# Nanobody design against a bacterial four helix bundle protein

Target, a bacterial four helix bundle protein: MKFEDLDVWKRSARLSADIYKALINLKDYGFKDQITRSGLSIPSNIAEGMERESPKECINFLSYAKGSCGELRTQVYIGMDIGYINEQSGKLWINETREISAMLVGLEPISVGHVHMVRALPTGLLGHV

Starting nanobody (VHH), numbered sequentially along the chain: QVQLVESGGGLVQAGGSLRLSCAASGFTSRVLALAWYRQAPGKEREWVAAIIIGLPATRYADSVKGRFTISRDNAKNTVYLQMNSLKPEDTAVYYCNVVAKRPGPGTVDYWGQGTQVTVSA

Here is the predicted structure of the unmutated complex.
């Protein structure tokens, strides 16, 4: 299975691209550099993990990608507060980082009608607190 | 406590099939990966197949691609390794492995005791 086939990679790549496009005219180059770096890091770490042979190495890179989700989400909140990111885009991006992060920590998506949801799995092989 | 119990090993002729099972119990933290490893006499333990939870993704060592299939039955808390077209080179002790999240940083590995697979020429 190639990393390009993974929903989590596709969604994180799209999110990164959307942030670049939304902020193309932003003049605060420090903020722009940091937020776009955080966004790129998510799909980059997913791809790196998928290229590792060892499952444990793969998991470590997914952990790095999850950390980048938290960094990005923080920067989106701040961007909204200081007026760099409009409320509608910011809310969508915040939600997307949460869903991507859930996939990266082993929470499996489920389908409810035509809506895809991520939820906690029951106890057992896939149990969590 | 966490327990992993493998079964399904045995003696089989080359070209044959076996299905390994790993019954898991006692987990209280999030499972991140389910895997099979093997160790042949005189060699280091090597990874064979894995399920990465949440992505999800299945992954195989090059030496077993197309012949082995990893799967799971979440209702039975069981991980399987279907081994087809077996070769003498597949002879090894096979180990079930679960990678789980620690409460703090990092992960923890859990291992079963292993099940012997012997493939005769």
């Amino acid at each position: 299975m190639k990393f390009e086939d993974l929903d989590v990679w596709k969604r994180s790549a799209r999110l990164s691209a959307d942030i670049y496009k939304a902020l193309i005219n932003l003049k605060d180059y420090g903020f722009k550099d940091q937020i776009t770096r955080s966004g790129l890091s998510i799909p980059s770490n997913i791809a790196e993990g998928m290229e590792r042979e060892s499952p444990k190495e793969c998991i470590n890179f997914l952990s790095y990608a999850k950390g980048s989700c938290g960094e990005l989400r923080t920067q989106v909140y701040i961007g909204m507060d200081i007026g760099y990111i409009n409320e509608q885009s910011g809310k969508l991006w915040i939600n997307e980082t949460r869903e991507i992060s859930a996939m990266l920590v082993g929470l499996e998506p489920i389908s409810v009608g035509h809506v895809h949801m991520v939820r906690a799995l029951p106890t057992g092989l896939l149990g969590h607190v | 406590q966490v327990q992993l119990v493998e079964s399904g090993g045995g003696l089989v002729q080359a070209g044959g099939s076996l299905r390994l099972s790993c019954a898991a119990s006692g987990f209280t933290s999030r499972v991140l990966a389910l895997a099979w490893y093997r160790q042949a006499p005189g060699k280091e333990r090597e990874w064979v197949a894995a399920i990465i939870i949440g992505l999800p993704a299945t992954r195989y060592a090059d030496s077993v691609k197309g012949r082995f299939t990893i799967s799971r039955d979440n209702a039975k808390n069981t991980v399987y390794l279907q081994m087809n077209s077996l070769k003498p080179e597949d002879t090894a002790v096979y180990y079930c492995n679960v990678v789980a999240k620690r409460p703090g940083p990092g992960t923890v590995d859990y291992w079963g005791q292993g099940t012997q697979v012997t493939v005769s020429a």

All structures and binding effects here are model predictions, not experimental findings.

## P56R

The P56R variant's predicted affinity is higher than that of the starting design. In CDR2, Pro56 only grazes target Met1 and Leu6. Arg56 forms a salt bridge with target Glu108, hydrogen bonds to the backbone of Met103 and Leu107, and packs against Gly106. The pose shifts, and binder Arg72 loses its own bridge to Glu108, while binder Arg59 loses a hydrogen bond to the target's Glu53 backbone. The long, charged side chain probably gains more than these losses cost. This variant becomes the parent, the best design so far, on which further changes are made.

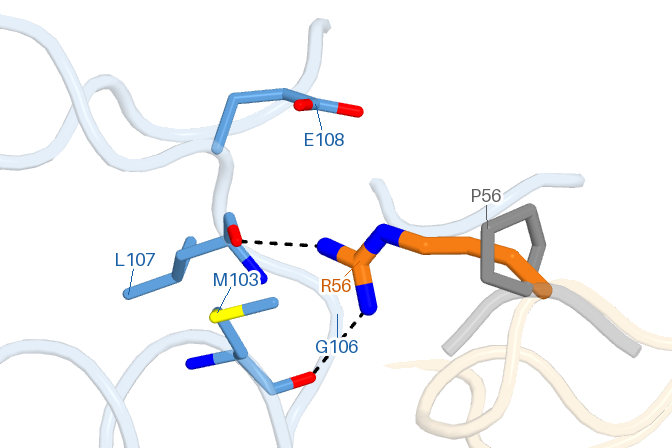
P56R with target Met103, Gly106, Leu107 and Glu108, showing the old side chain in gray, the new one in orange and target residues in blue. Dashes in these pictures mark polar contacts in a single prediction; the text follows the consensus of the predictions, so the two can differ.

## S29N

Carrying S29N, the binder is essentially unchanged in predicted binding. Ser29 in CDR1 brushes target His128 and Val129, whereas Asn29 has no lasting contact. That light touch seems to contribute little, and the parent stays.

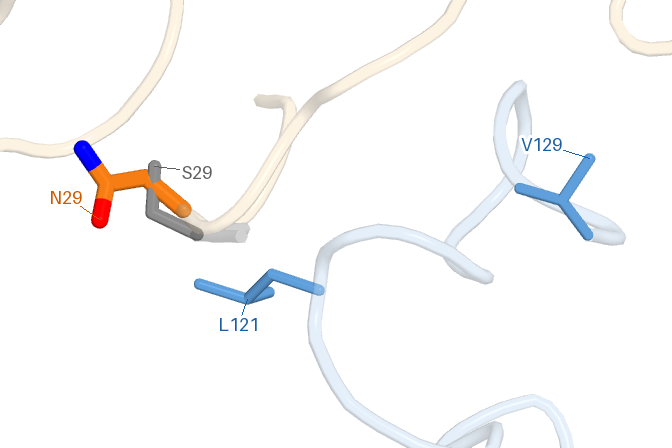
S29N with target Leu121 and Val129.

## R30K, G54Q and L55N

Here R30K, G54Q and L55N are examined together, and predicted binding is greatly diminished. In the parent, CDR1 Arg30 rests on target Val105. In CDR2, Gly54 lies close to target Val8, Leu62, Met103, Leu104 and Gly106, and Leu55 packs against target Leu6 and Leu62.

The variant has no reliable pose, so its contacts are unknown. Glutamine may crowd the space around the glycine, and polar asparagine would poorly replace leucine on a hydrophobic patch, but no single change can be blamed. All are discarded.

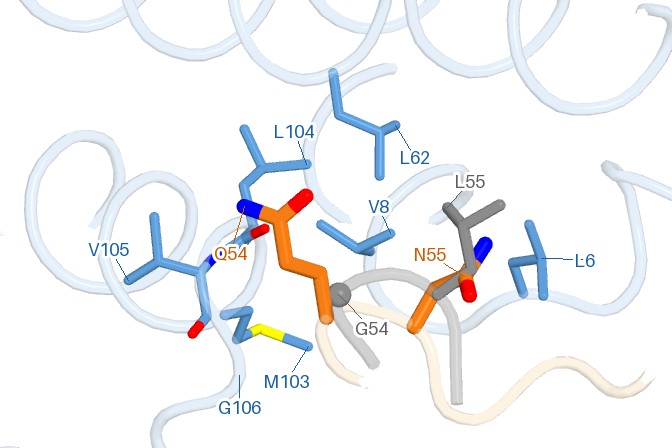
G54Q and L55N laid onto the parent's pose, with target Leu6, Val8, Leu62, Met103, Leu104, Val105 and Gly106.

## I53H

For I53H, the prediction is no real difference from the parent. Ile53 in CDR2 skims target Gly106, and His53 skims Met103 and Leu126 as well. Binder Leu55 also gains packing on target Cys58. These additions appear too modest to matter, and isoleucine stays.

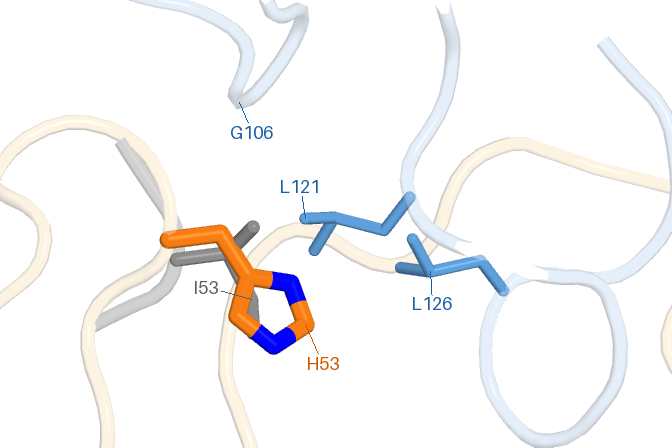
I53H with target Gly106, Leu121 and Leu126.

## S29G

The S29G variant's computed affinity is about the same as the parent's. Removing the CDR1 side chain removes its faint contact with target His128 and Val129. As with asparagine, the result suggests that the interface depends little on this position. Serine is retained.

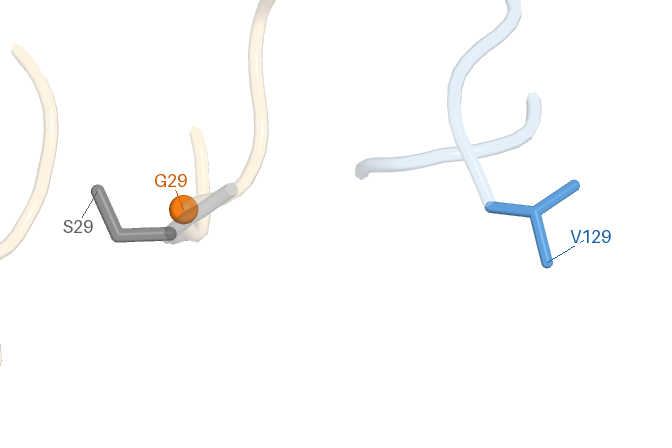
S29G with target Val129.

## R30Y

With R30Y, the binder is expected to bind much as the parent does. Tyr30 keeps the arginine's packing on target Val105 and extends it to Leu107, while binder Asp109 stops packing on target Lys56. An aromatic ring can apparently stand in for arginine against this hydrophobic surface, so the charge seems dispensable. The parent is kept.

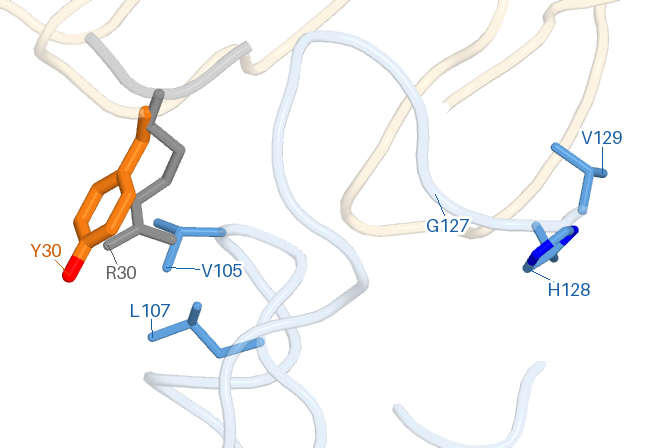
R30Y with target Val105, Leu107, Gly127, His128 and Val129.

## G54E

G54E diminishes predicted binding. Glu54 packs on target Val105 in place of the glycine's light contacts, and binder Thr58 gains a backbone hydrogen bond with target Met1. However, binder Arg30 loses Val105 and binder Leu55 loses target Leu6. A larger, charged residue probably fits badly in these largely nonpolar surroundings and disturbs its neighbours. Crowding would also be consistent with the earlier variant containing Gln54. Glycine stays.

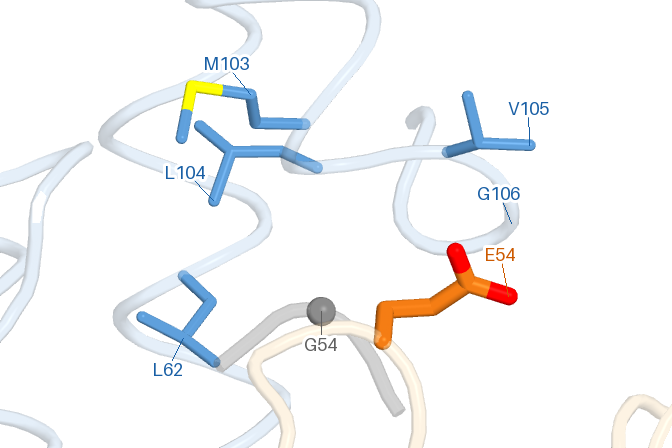
G54E with target Leu62, Met103, Leu104, Val105 and Gly106.

## A33T

For A33T, the model finds no appreciable difference. Both alanine and threonine pack on target Ile59 from this CDR1 position. Elsewhere, binder Val99 loses its packing on Ile59, and binder Asp109 its packing on target Lys56. The slightly larger side chain is tolerated but not adopted.

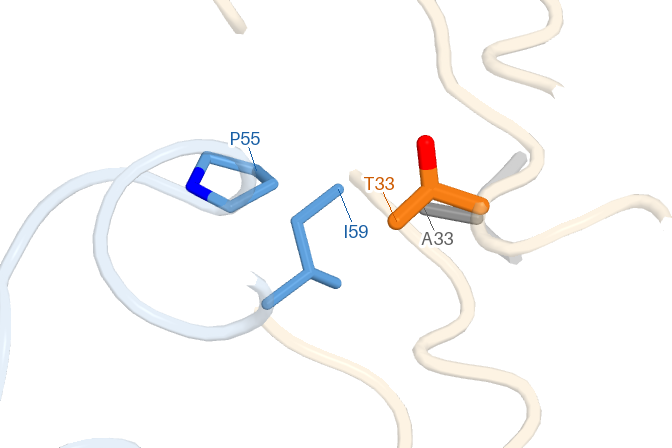
A33T with target Pro55 and Ile59.

## F27H, I52L and D109N

The variant combining F27H, I52L and D109N has far lower predicted affinity than the parent. Beforehand, CDR1 Phe27 grazes target Gly124 and Val129, CDR2 Ile52 packs on target Pro55 and Cys58, and CDR3 Asp109 packs against target Lys56 and forms a salt bridge with it.

No dependable pose emerges for the variant. Asparagine removes the charge needed for that bridge, leucine branches differently from isoleucine, and histidine is more polar than phenylalanine. Any of these could contribute, and the parent stays.

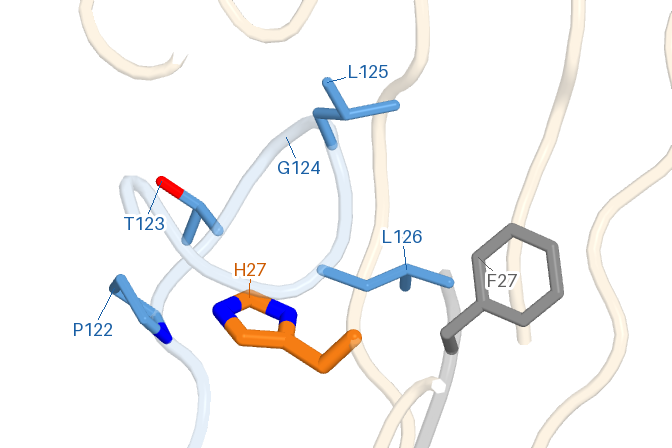
F27H with target Pro122, Thr123, Gly124, Leu125 and Leu126.

## V99I

Carrying V99I, the binder is improved in predicted binding. Val99 in CDR3 packs on target Ile59, whereas Ile99 packs on Pro55 and Lys56 of the same helix. Binder Asp109 loses its packing on Lys56. The extra carbon plausibly gives a closer fit against the proline ring and the nonpolar stem of the lysine. The new parent carries P56R and V99I.

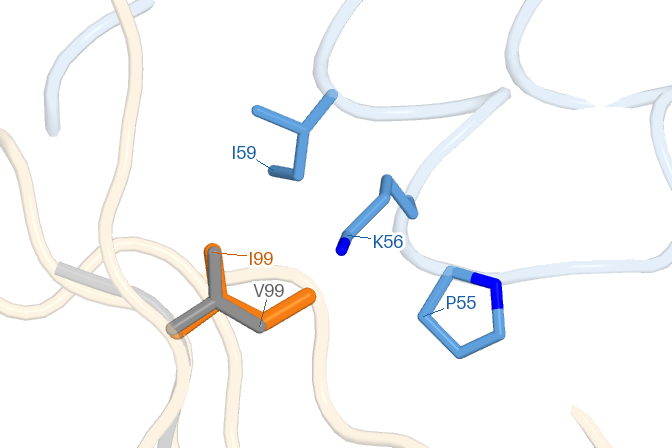
V99I with target Pro55, Lys56 and Ile59.

## T58L

Predicted binding is unaffected by T58L. Neither threonine nor leucine makes a persistent target contact from this CDR2 position, which probably explains the tolerance. Binder Asn77, in the framework, gains packing on target Leu125 without evident benefit. The parent stays.

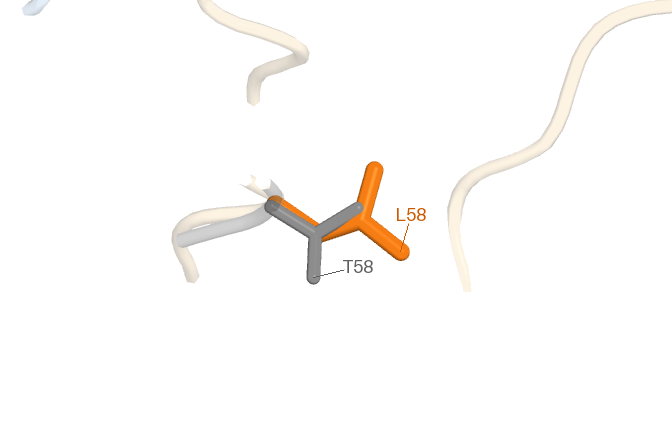
T58L, with no target residue close enough to be drawn.

## T107S

For T107S, the prediction is roughly a tie with the parent. Thr107 in CDR3 brushes target Ile59, and Ser107 brushes both Lys56 and Ile59. Binder Arg56 loses its salt bridge to target Glu108 but gains packing on Met103, which suggests that the arginine's value does not rest on the bridge alone. Threonine is kept.

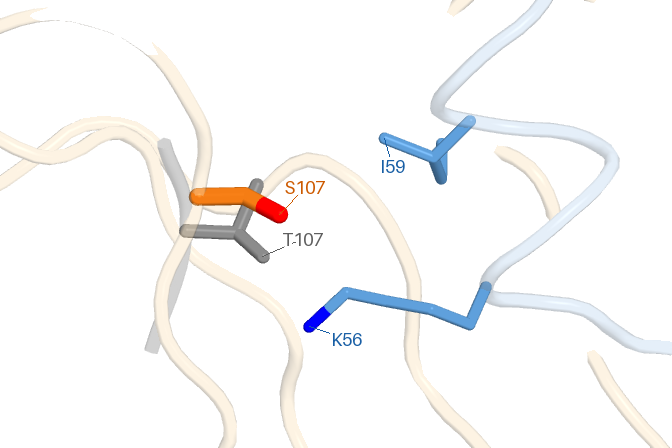
T107S with target Lys56 and Ile59.

## K101A

The K101A variant's modelled affinity is about level with the parent's. Neither residue at this CDR3 position stays in contact with the target, so the lysine's length and charge appear unnecessary. The parent is unchanged.

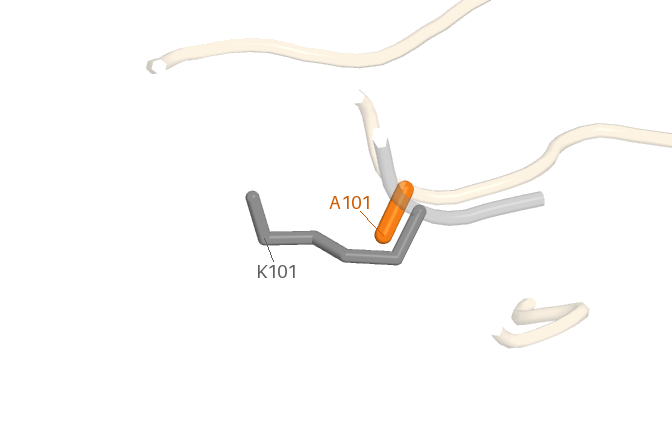
K101A, with no target residue close enough to be drawn.

## V98W

Carrying V98W, the binder is practically unchanged in computed binding. Val98 in CDR3 packs on target Leu125, while the much bulkier tryptophan finds no stable target contact. The contacts do not explain why this loss costs so little. Valine stays.

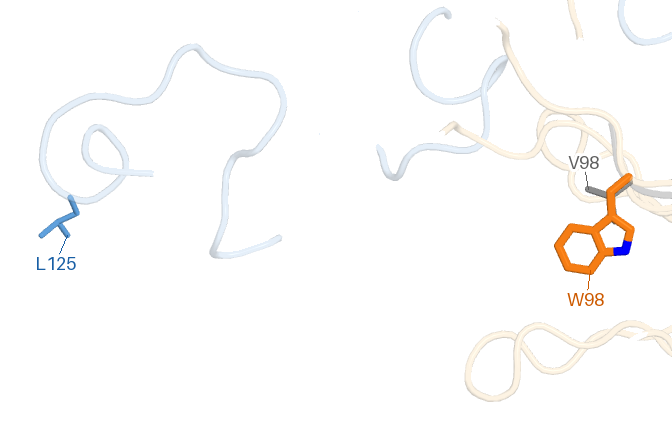
V98W with target Leu125.

## F27L

F27L leaves predicted binding largely unaffected. In this parent, CDR1 Phe27 lightly touches target Gly124 and Leu125, and Leu27 packs on both. Either hydrophobic residue seems to suit this target loop, and phenylalanine is retained.

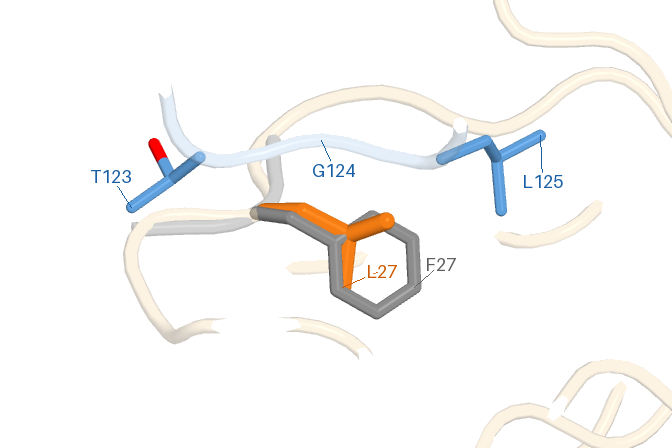
F27L with target Thr123, Gly124 and Leu125.

## A35D, T58L and K101A

For A35D, T58L and K101A together, the prediction is better binding than the parent's. In CDR1, Ala35 only grazes target Pro55, whereas Asp35 packs against it, and binder Ala33 loses its packing on target Ile59. Positions 58 and 101 remain out of steady contact.

T58L and K101A were each neutral alone, but A35D is never tried alone, so the gain belongs to the combination. The contacts offer no clear role for the aspartate's charge. All three changes are carried forward.

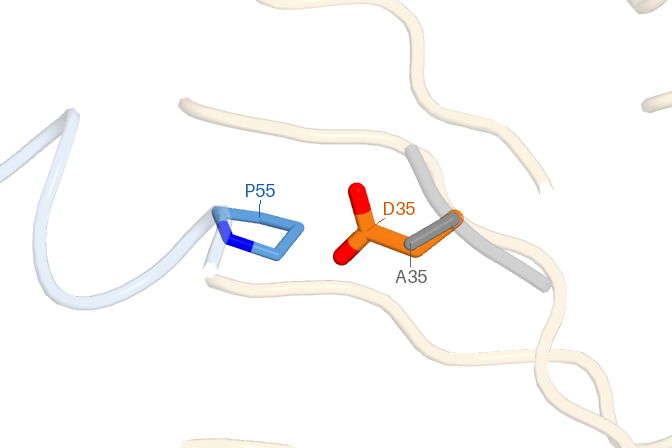
A35D with target Pro55.

## Final design

The best design carries A35D, P56R, T58L, V99I and K101A. It is predicted to bind far better than the starting nanobody, with a confidently modelled interface.

Final sequence: QVQLVESGGGLVQAGGSLRLSCAASGFTSRVLALDWYRQAPGKEREWVAAIIIGLRALRYADSVKGRFTISRDNAKNTVYLQMNSLKPEDTAVYYCNVIAARPGPGTVDYWGQGTQVTVSA

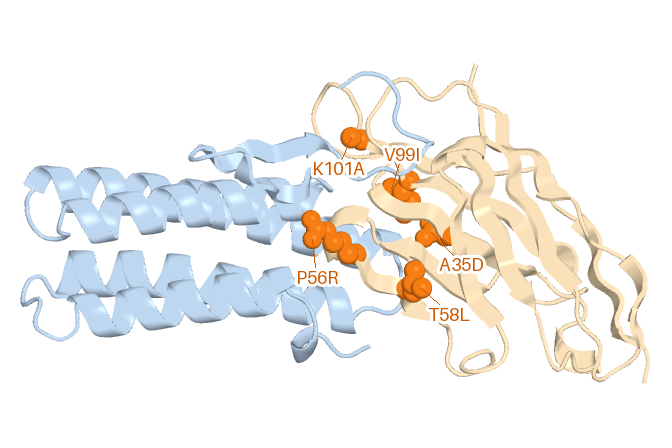
The final complex, with the target in pale blue, the binder in pale orange and the side chains that differ from the start as orange spheres.

## What this target wants

The predictions favor close packing on the target helix bearing Pro55, Lys56, Cys58 and Ile59. Binder Leu32, Asp35, Trp47, Ala50, Ile52 and Ile99 cover it with mostly nonpolar side chains, and isoleucine is preferred to valine at 99. Target Leu125 is a second hydrophobic anchor, contacted by binder Ala24, Phe27, Val31, Leu34, Asn77 and Val79.

In CDR2, the predictions favor glycine at 54 and a long, basic arginine at 56, facing target Met103 and Glu108. The final model also has binder Leu55 on target Leu6, Met50 and Leu62, and binder Arg59 hydrogen bonding to the backbone of target Met50 and Arg52. In CDR3, Asp109 pairs with target Lys56.

Binder positions 27, 29, 30, 33, 53, 58, 98, 101 and 107 tolerate the single changes tried, without predicted gain. The predictions argue against glutamate at 54, and against the combinations R30K/G54Q/L55N and F27H/I52L/D109N. Keeping Ile52, Leu55 and Asp109 is therefore the cautious choice, although none was changed on its own.